Reshaping a minibinder for a Stigmatella STAS/SEC14 protein

The target is a STAS/SEC14 domain-containing protein from Stigmatella, and the sequence used here may be just one domain of it.

Target sequence: MIDTHNMSPPSSCVFDDSLWPLLLIRLEGPLSPRQFEEMLETRERYLLRGERHLTLVDRVRGTVPPAPQRKLQDDWMARHAALLRERQLGIAYAFDSRFLRWMLNLGFRLKPPPFPYYTASRLEQAAAWAAHRFQEEGMGEAAGRVRQRFALSPGRSP

Starting binder, a helical minibinder of 87 residues: SDSEVAEALKSAVERFFRANGVSFADFRILLADDDDDDDDDDDDDERFAAAIRKILRKNGVDITVEEFLKRFMSDEVMELLMSLLFL

Folding the sequences together gives this model.
């Protein structure tokens, strides 16, 4: 018995909270206007839980969003800037492009975000940074779960 | 894919380089990943700064690396980069 008659959409945004307070966001391909709105609404629901958390972004097939979507994101970020500063312990991105990582780090140096950030070539490196951030914040149980899930060495730091 | 974001950024950077009389092709060649045994990015800033300094001297552009980077990180480039922070 197989359900191969189901078709995966070519693009998606999936929130994985199984390691909460780590929030894993996986982006695949360009989002439709409806998908983009739902992504922002879902992110808002997690933010409004009022708990300290760390975001890990895996951009598998991300694209440049159209201008209307970029404005929606900018407005969303501006509306929630205070909450993000207080509740998002950091954000880590997995990008395999060295140029993108260099460009992001340079841009953040010139206009720092209100939270710690990290970019890595591989998801497990970004996860290692996330675990270290949890440890620094006194959330050793969360750090342990992240390290176990990503098969990381306990003493290693990114 | 993130290659679209990378291409949009490269186009913006190329326009900036062209406006300042600096070859973007030389810059891209120096940025090519020829270090495949090191996942650590700790020295990337020094590596890229040295490459930019060399290119500026080669093209006779009389500004510091720091001034070039401030001009390079235009509002357009920053807007594109910020689109990556959440998406």

The site centres on the target's helical stretch from Arg98 to Leu110, where hydrophobic side chains lie between positive charges. It extends to the loop around Val64 and the helix carrying Arg70 and Gln73. All structures and binding outcomes here are computed by a model, and none is measured experimentally.

Each variant is compared with the working design, the best so far. Replaced residues are always the binder's, and their contact partners are the target's.

1. What do E79D, S83G and L87V do? In the last helix, Glu79 forms a salt bridge with Arg70 and Ser83 rests against it, while the terminal Leu87 touches Met39 and Gln73. Prediction: The variant is a better predicted binder and becomes the working design. Asp79 keeps the bridge and Gly83 makes only light contact. Val87 settles against Trp76, Met77 and Phe115, hydrogen bonding to Arg43 through backbone, so a snugger tail may explain the gain.

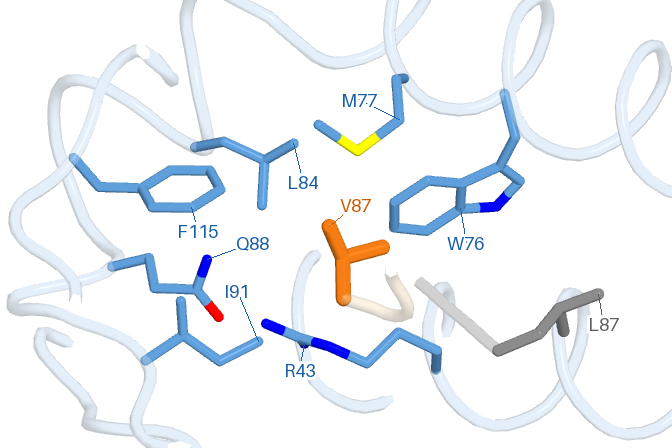
L87V near target Arg43, Trp76, Met77 and Phe115, with the old side chain gray (overlaid on the new pose), the new one orange and the target blue. Here and below, any dashes link polar atoms that lie close in one sampled model; the discussion ignores those that don't recur across predictions.

2. How do D37P and M73L fare? Both are in loops: Asp37 has no regular partner, and Met73 lies against Leu106 and Leu110. Prediction: The pair is predicted to be deleterious. Leu73 keeps both partners and Pro37 grazes Ser121 and Gln125, but the binder moves, losing links to target Arg98, Phe99 and Trp102. Those indirect losses may be the cost.

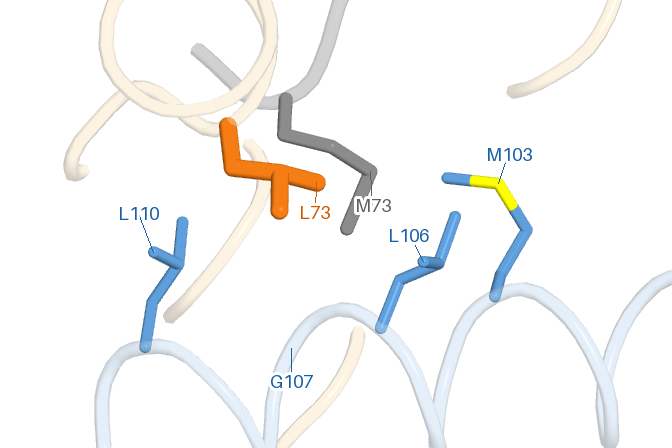
M73L beside target Leu106 and Leu110.

3. What about D40V, R47K, D79E and L84I? Asp40 brushes Arg98, Arg47 sits near that same positive charge, Asp79 pairs with Arg70, and Leu84 contacts Arg59 and Val64. Prediction: This variant is predicted to bind worse. Ile84 adds Phe95 and Glu79 keeps the bridge, but Val40 and Lys47 find no partners. Binder Asp43 loses its bridge to Arg98 and other contacts with Phe99 and Trp102 lapse, probably outweighing the addition.

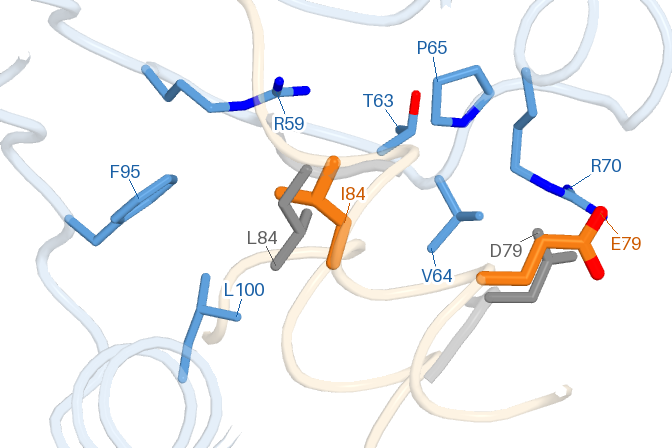
L84I and D79E with target Arg59, Val64, Arg70 and Phe95.

4. What follows from L31I, D39A, L69I and M82R? Leu31 touches Phe99, and Leu69 touches Trp102. Asp39 bonds to Ser121, Arg122 and Gln125, while Met82 lies over Gly107 and Phe108. Prediction: The modelled interface improves greatly, making this the working design. Both isoleucines keep their partners, Ala39 gives up its bonds, and binder Phe24 joins Phe99. Arg82 gains a backbone hydrogen bond with Gln73 and a salt bridge to Asp74, despite nearby Lys111. That charge pairing is a plausible contributor, though no replacement is tested alone.

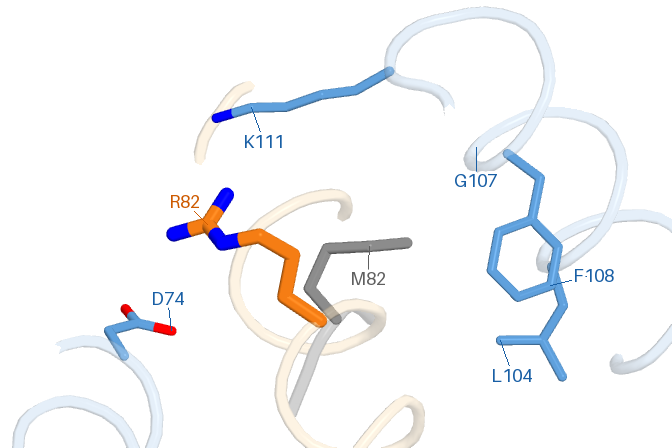
M82R among target Asp74, Gly107, Phe108 and Lys111.

5. How does the binder respond to V5K, D44Q and R47L? Val5, in the first helix, touches Gly62 and Phe95 and shares a backbone hydrogen bond with Gly62. In the third helix, Asp44 bridges to Arg98 and Arg47 leans on it. Prediction: The variant is a much poorer predicted binder, with no reliable placement on the target. Putting lysine near target Arg59 while removing an acid from beside Arg98 could be unfavorable.

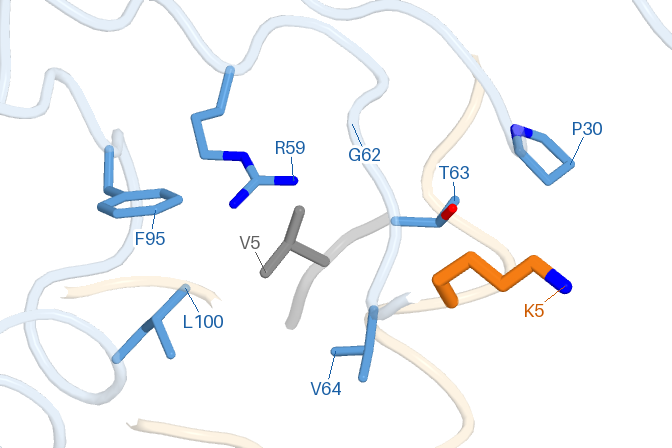
V5K, overlaid on the earlier pose, near target Arg59, Gly62 and Phe95.

6. What happens with F72I and D79E? Phe72, in the fourth helix, spans Phe99 and Met103, and Asp79 pairs with Arg70. Prediction: The modelled interface deteriorates sharply. Glu79 retains its contacts, but Ile72 only grazes Met103. The binder repositions, and its Phe24 leaves Phe99. Isoleucine probably cannot fill the space the ring occupied.

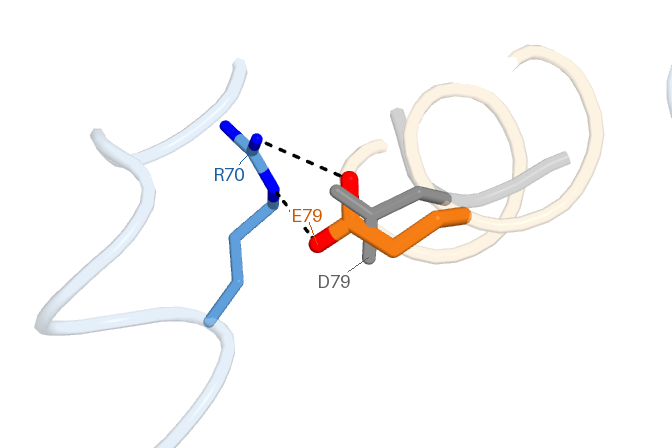
D79E next to target Arg70.

7. Where do I31Y and L85A lead? Ile31, in the second helix, touches Phe99. Leu85 nestles among Tyr93, Leu104 and Phe108, with a backbone hydrogen bond to Tyr93. Prediction: The pair is predicted to be strongly deleterious. Tyr31 still meets Phe99, but Ala85 loses Leu104 and the hydrogen bond. Alanine likely leaves this hydrophobic pocket underfilled.

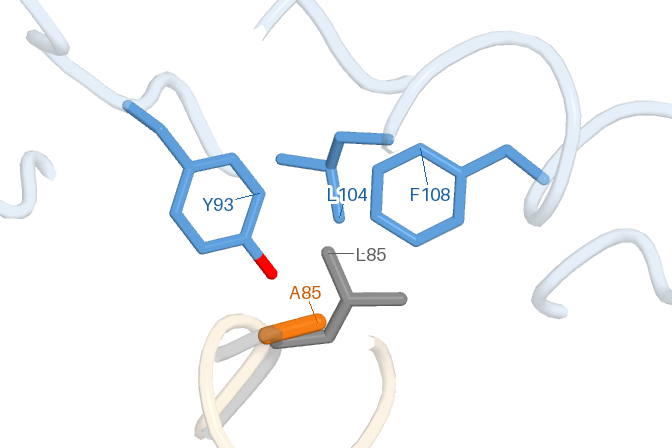
L85A with target Tyr93, Leu104 and Phe108.

8. And I69V with L85Y? Ile69 rests on Trp102, and Leu85 occupies the pocket just described. Prediction: This variant is predicted to bind far worse. Val69 trades Trp102 for Leu106. Tyr85 keeps the hydrogen bond but no longer nests against Tyr93, and binder Phe24 leaves Phe99. With both a smaller and a larger residue appearing in poorer variants, the pocket may select for leucine's shape.

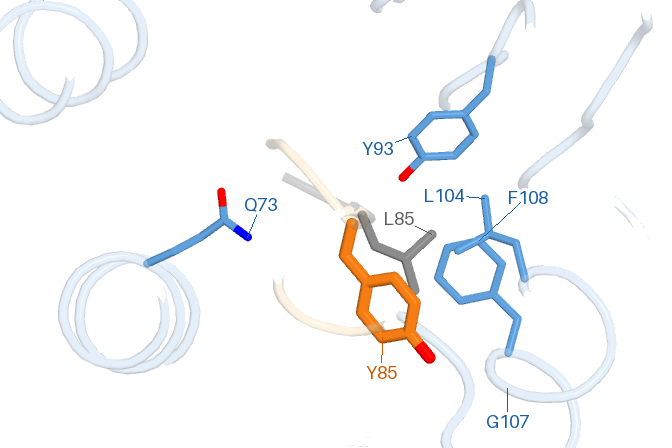
L85Y with target Tyr93, Leu104 and Phe108.

9. What is the effect of E4A and F48L? Glu4 skims the loop around Gly62, while Phe48, in the third helix, touches Arg98, Phe99 and Trp102. Prediction: The result is a much poorer predicted binder. Ala4 has no lasting contact, and Leu48 keeps Trp102 and adds Leu106 but loses the other two. A broad ring seems better suited to joining these large side chains.

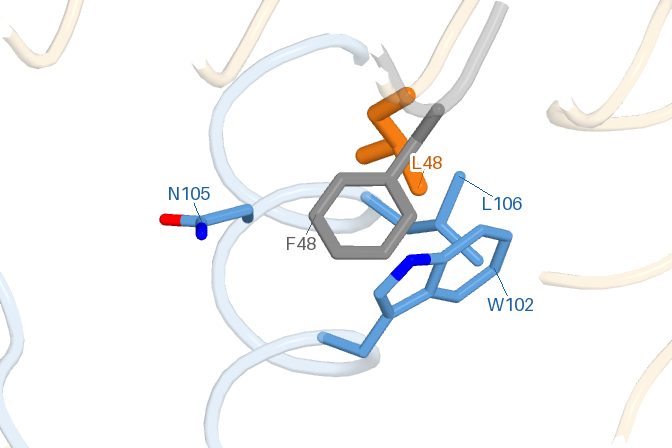
F48L, with the old binder overlaid on the new pose, near target Trp102 and Leu106.

10. What comes of D41Y, D79E, F86Y and V87T? Asp41 bridges to Arg101 and Asp79 to Arg70. In the tail, Phe86 touches Met39 and Gln73, and Val87 touches Arg43, Trp76 and Met77. Prediction: The modelled interface deteriorates severely. Glu79 keeps its bridge and Tyr86 makes backbone hydrogen bonds with Arg43 and Gln73, but Tyr41 has no partner and polar Thr87 leaves Trp76 and Met77. Losing both a charge pair and hydrophobic contact is a likely cause.

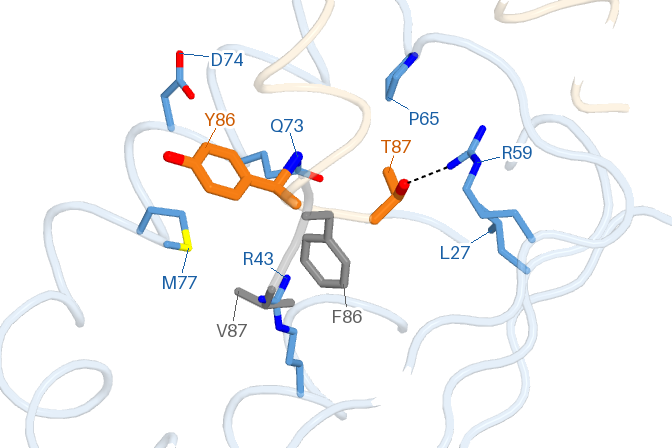
F86Y and V87T near target Arg43, Gln73 and Met77.

11. How do D37P and F86G combine? Asp37 still lacks a regular partner, and Phe86 lies against Met39 and Gln73. Prediction: The pair is predicted to be beneficial and is carried into the working design. Pro37 rests on Arg122, Gly86 only brushes Gln73 and Met77, and binder Val87 gains Gln73. Glycine may give the tail room to settle. D37P also appeared in the poorer variant 2, so its own contribution is uncertain.

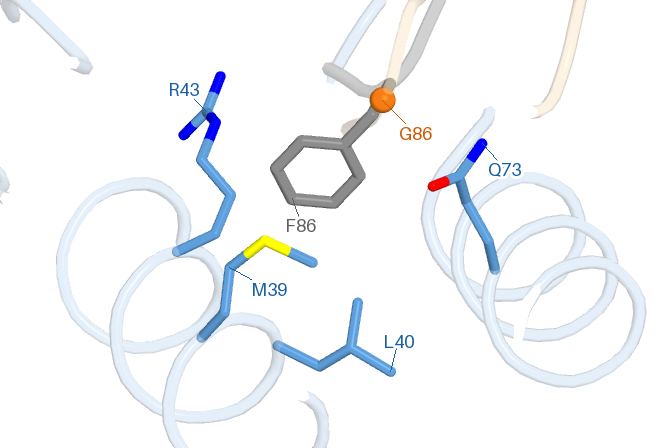
F86G near target Met39, Leu40, Arg43 and Gln73.

12. What do V5A and R18A change? Both are in the first helix, where Val5 touches and hydrogen bonds to Gly62 and Arg18 has no regular partner. Prediction: The variant is predicted to bind worse. Ala18 remains out of contact, while Ala5 loses the bond and merely skims Gly62 and Val64. Binder Val87 also loosens its hold. Valine's bulk may help seat the helix against the target loop.

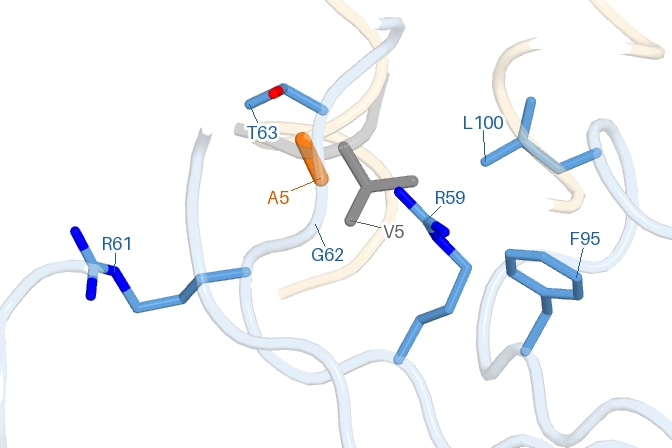
V5A near target Gly62, Thr63 and Phe95.

13. What about L9V, D34A and E46R? Leu9 touches Met103, and Glu46 has no consistent contact. Asp34, in the acidic loop, hydrogen bonds to the backbone of Arg98 and Phe99. Prediction: The set is predicted to be highly deleterious. Val9 keeps Met103 and adds Leu100, and Arg46 finds no partner. Ala34 loses the hydrogen bonds, suggesting that the aspartate matters as a cap for the start of the target helix.

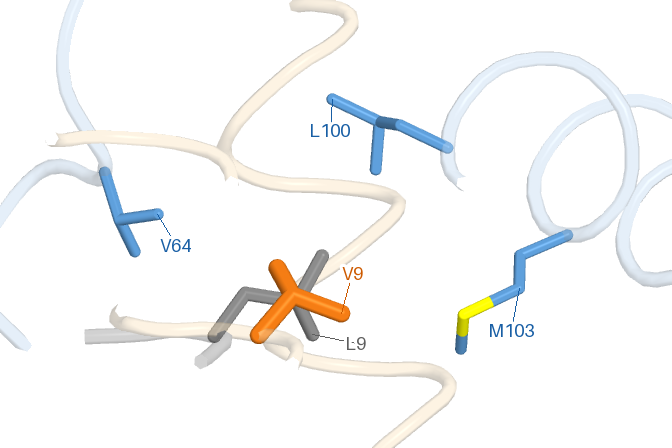
L9V with target Val64, Leu100 and Met103.

14. How do D44Q, F72L and G83N fare? Asp44 bridges to Arg98, Phe72 spans Phe99 and Met103, and Gly83 lightly meets Pro65, Arg70 and Gln73. Prediction: This is a far poorer predicted binder. Asn83 presses on Pro65 and Arg70, Gln44 swaps its bridge for a hydrogen bond to Arg101, and the binder slides. Leu72 loses Phe99, as isoleucine did, again hinting that this position needs a ring.

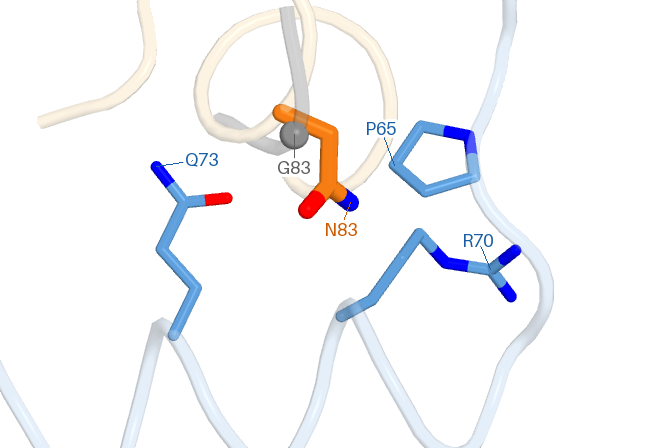
G83N with target Pro65, Arg70 and Gln73.

15. What results from D34Y, D45V, F48I and L81D? Asp34 bonds to the backbone of Arg98 and Phe99, and Asp45 to Trp102 and Arg109. Phe48 touches Arg98, Phe99 and Trp102, and Leu81 lies against Met103 and Leu104. Prediction: The variant is predicted to bind much worse, and its placement is uncertain. Two bonding acids and a ring disappear while a charge enters a hydrophobic contact, and any of these could be responsible.

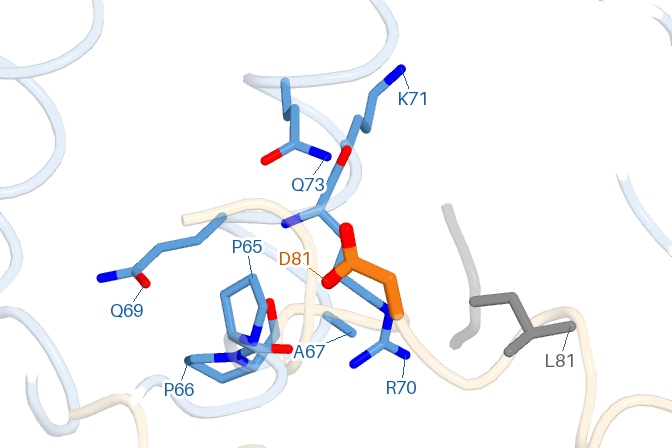
L81D, overlaid on the earlier pose, near target Pro65, Arg70 and Gln73.

16. What do I31V, P37R and L80Q bring? Ile31 touches Phe99, Pro37 touches Arg122, and Leu80 touches Val64. Prediction: The modelled interface deteriorates greatly. Val31 and Gln80 keep their partners, but Arg37 has none and binder Phe24 leaves Phe99. Charge repulsion from Arg122 or a polar group against Val64 may contribute, though the contacts do not fully explain so large a drop.

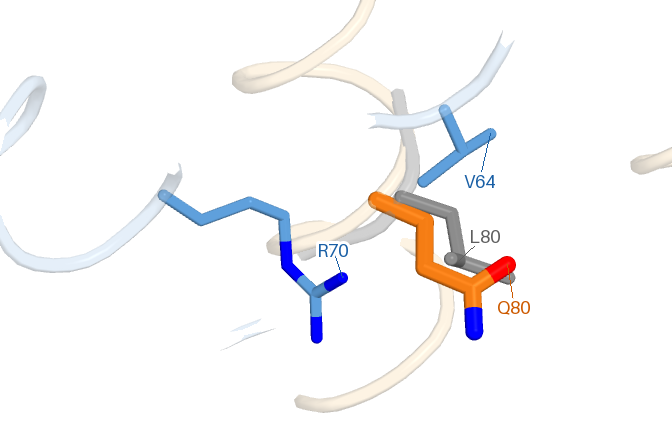
L80Q with target Val64 and Arg70.

17. What happens with L9P, V13I, R47P and I52V? In the first helix, Leu9 touches Met103 and Val13 skims Phe99 and Met103. In the third, Arg47 leans on Arg98 and Ile52 brushes Trp102. Prediction: The set is predicted to be severely deleterious, and no dependable binding arrangement emerges. Proline lacks the backbone hydrogen that helices rely on, so the two prolines probably disturb the binder's fold.

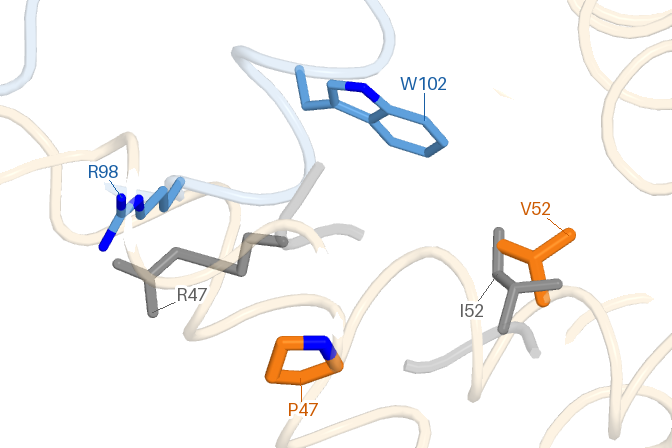
R47P and I52V, overlaid on the earlier pose, near target Arg98 and Trp102.

The best design overall is variant 11, which also carries the replacements from variants 1 and 4. It is predicted to bind far better than the starting binder, and its interface is modelled with confidence.

Final sequence: SDSEVAEALKSAVERFFRANGVSFADFRILIADDDDPDADDDDDDERFAAAIRKILRKNGVDITVEEFIKRFMSDEVMDLLRGLLGV

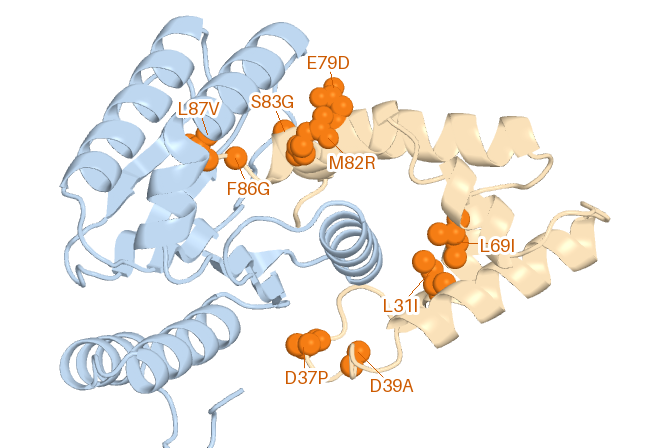
The final complex, with the target pale blue, the binder pale orange and side chains that differ from the start as orange spheres.

What does this target want? Because replacements came in groups, each single-position preference is an inference. The predictions favor a hydrophobic face over target Phe99, Trp102, Met103 and Leu104, built from binder Phe24, Phe27, Phe48 and Phe72, supported by Leu9, Ile31, Ile69 and Leu81. Around it they favor acids: binder Asp34 at the start of the target helix, and Asp41, Asp44 and Asp45 facing target Arg98, Arg101 and Arg109.

Along the binder's last helix and tail, the predictions favor Asp79 and Arg82 opposite target Arg70 and Asp74, leucine at 85 in the pocket by target Tyr93, and glycines at 83 and 86 ahead of a hydrophobic Val87. Near the other end, they favor binder Val5 against target Gly62. They disfavor shrinking the rings at binder positions 48 and 72, removing the acids around the target helix, putting polar groups into hydrophobic contacts, and placing proline within a helix.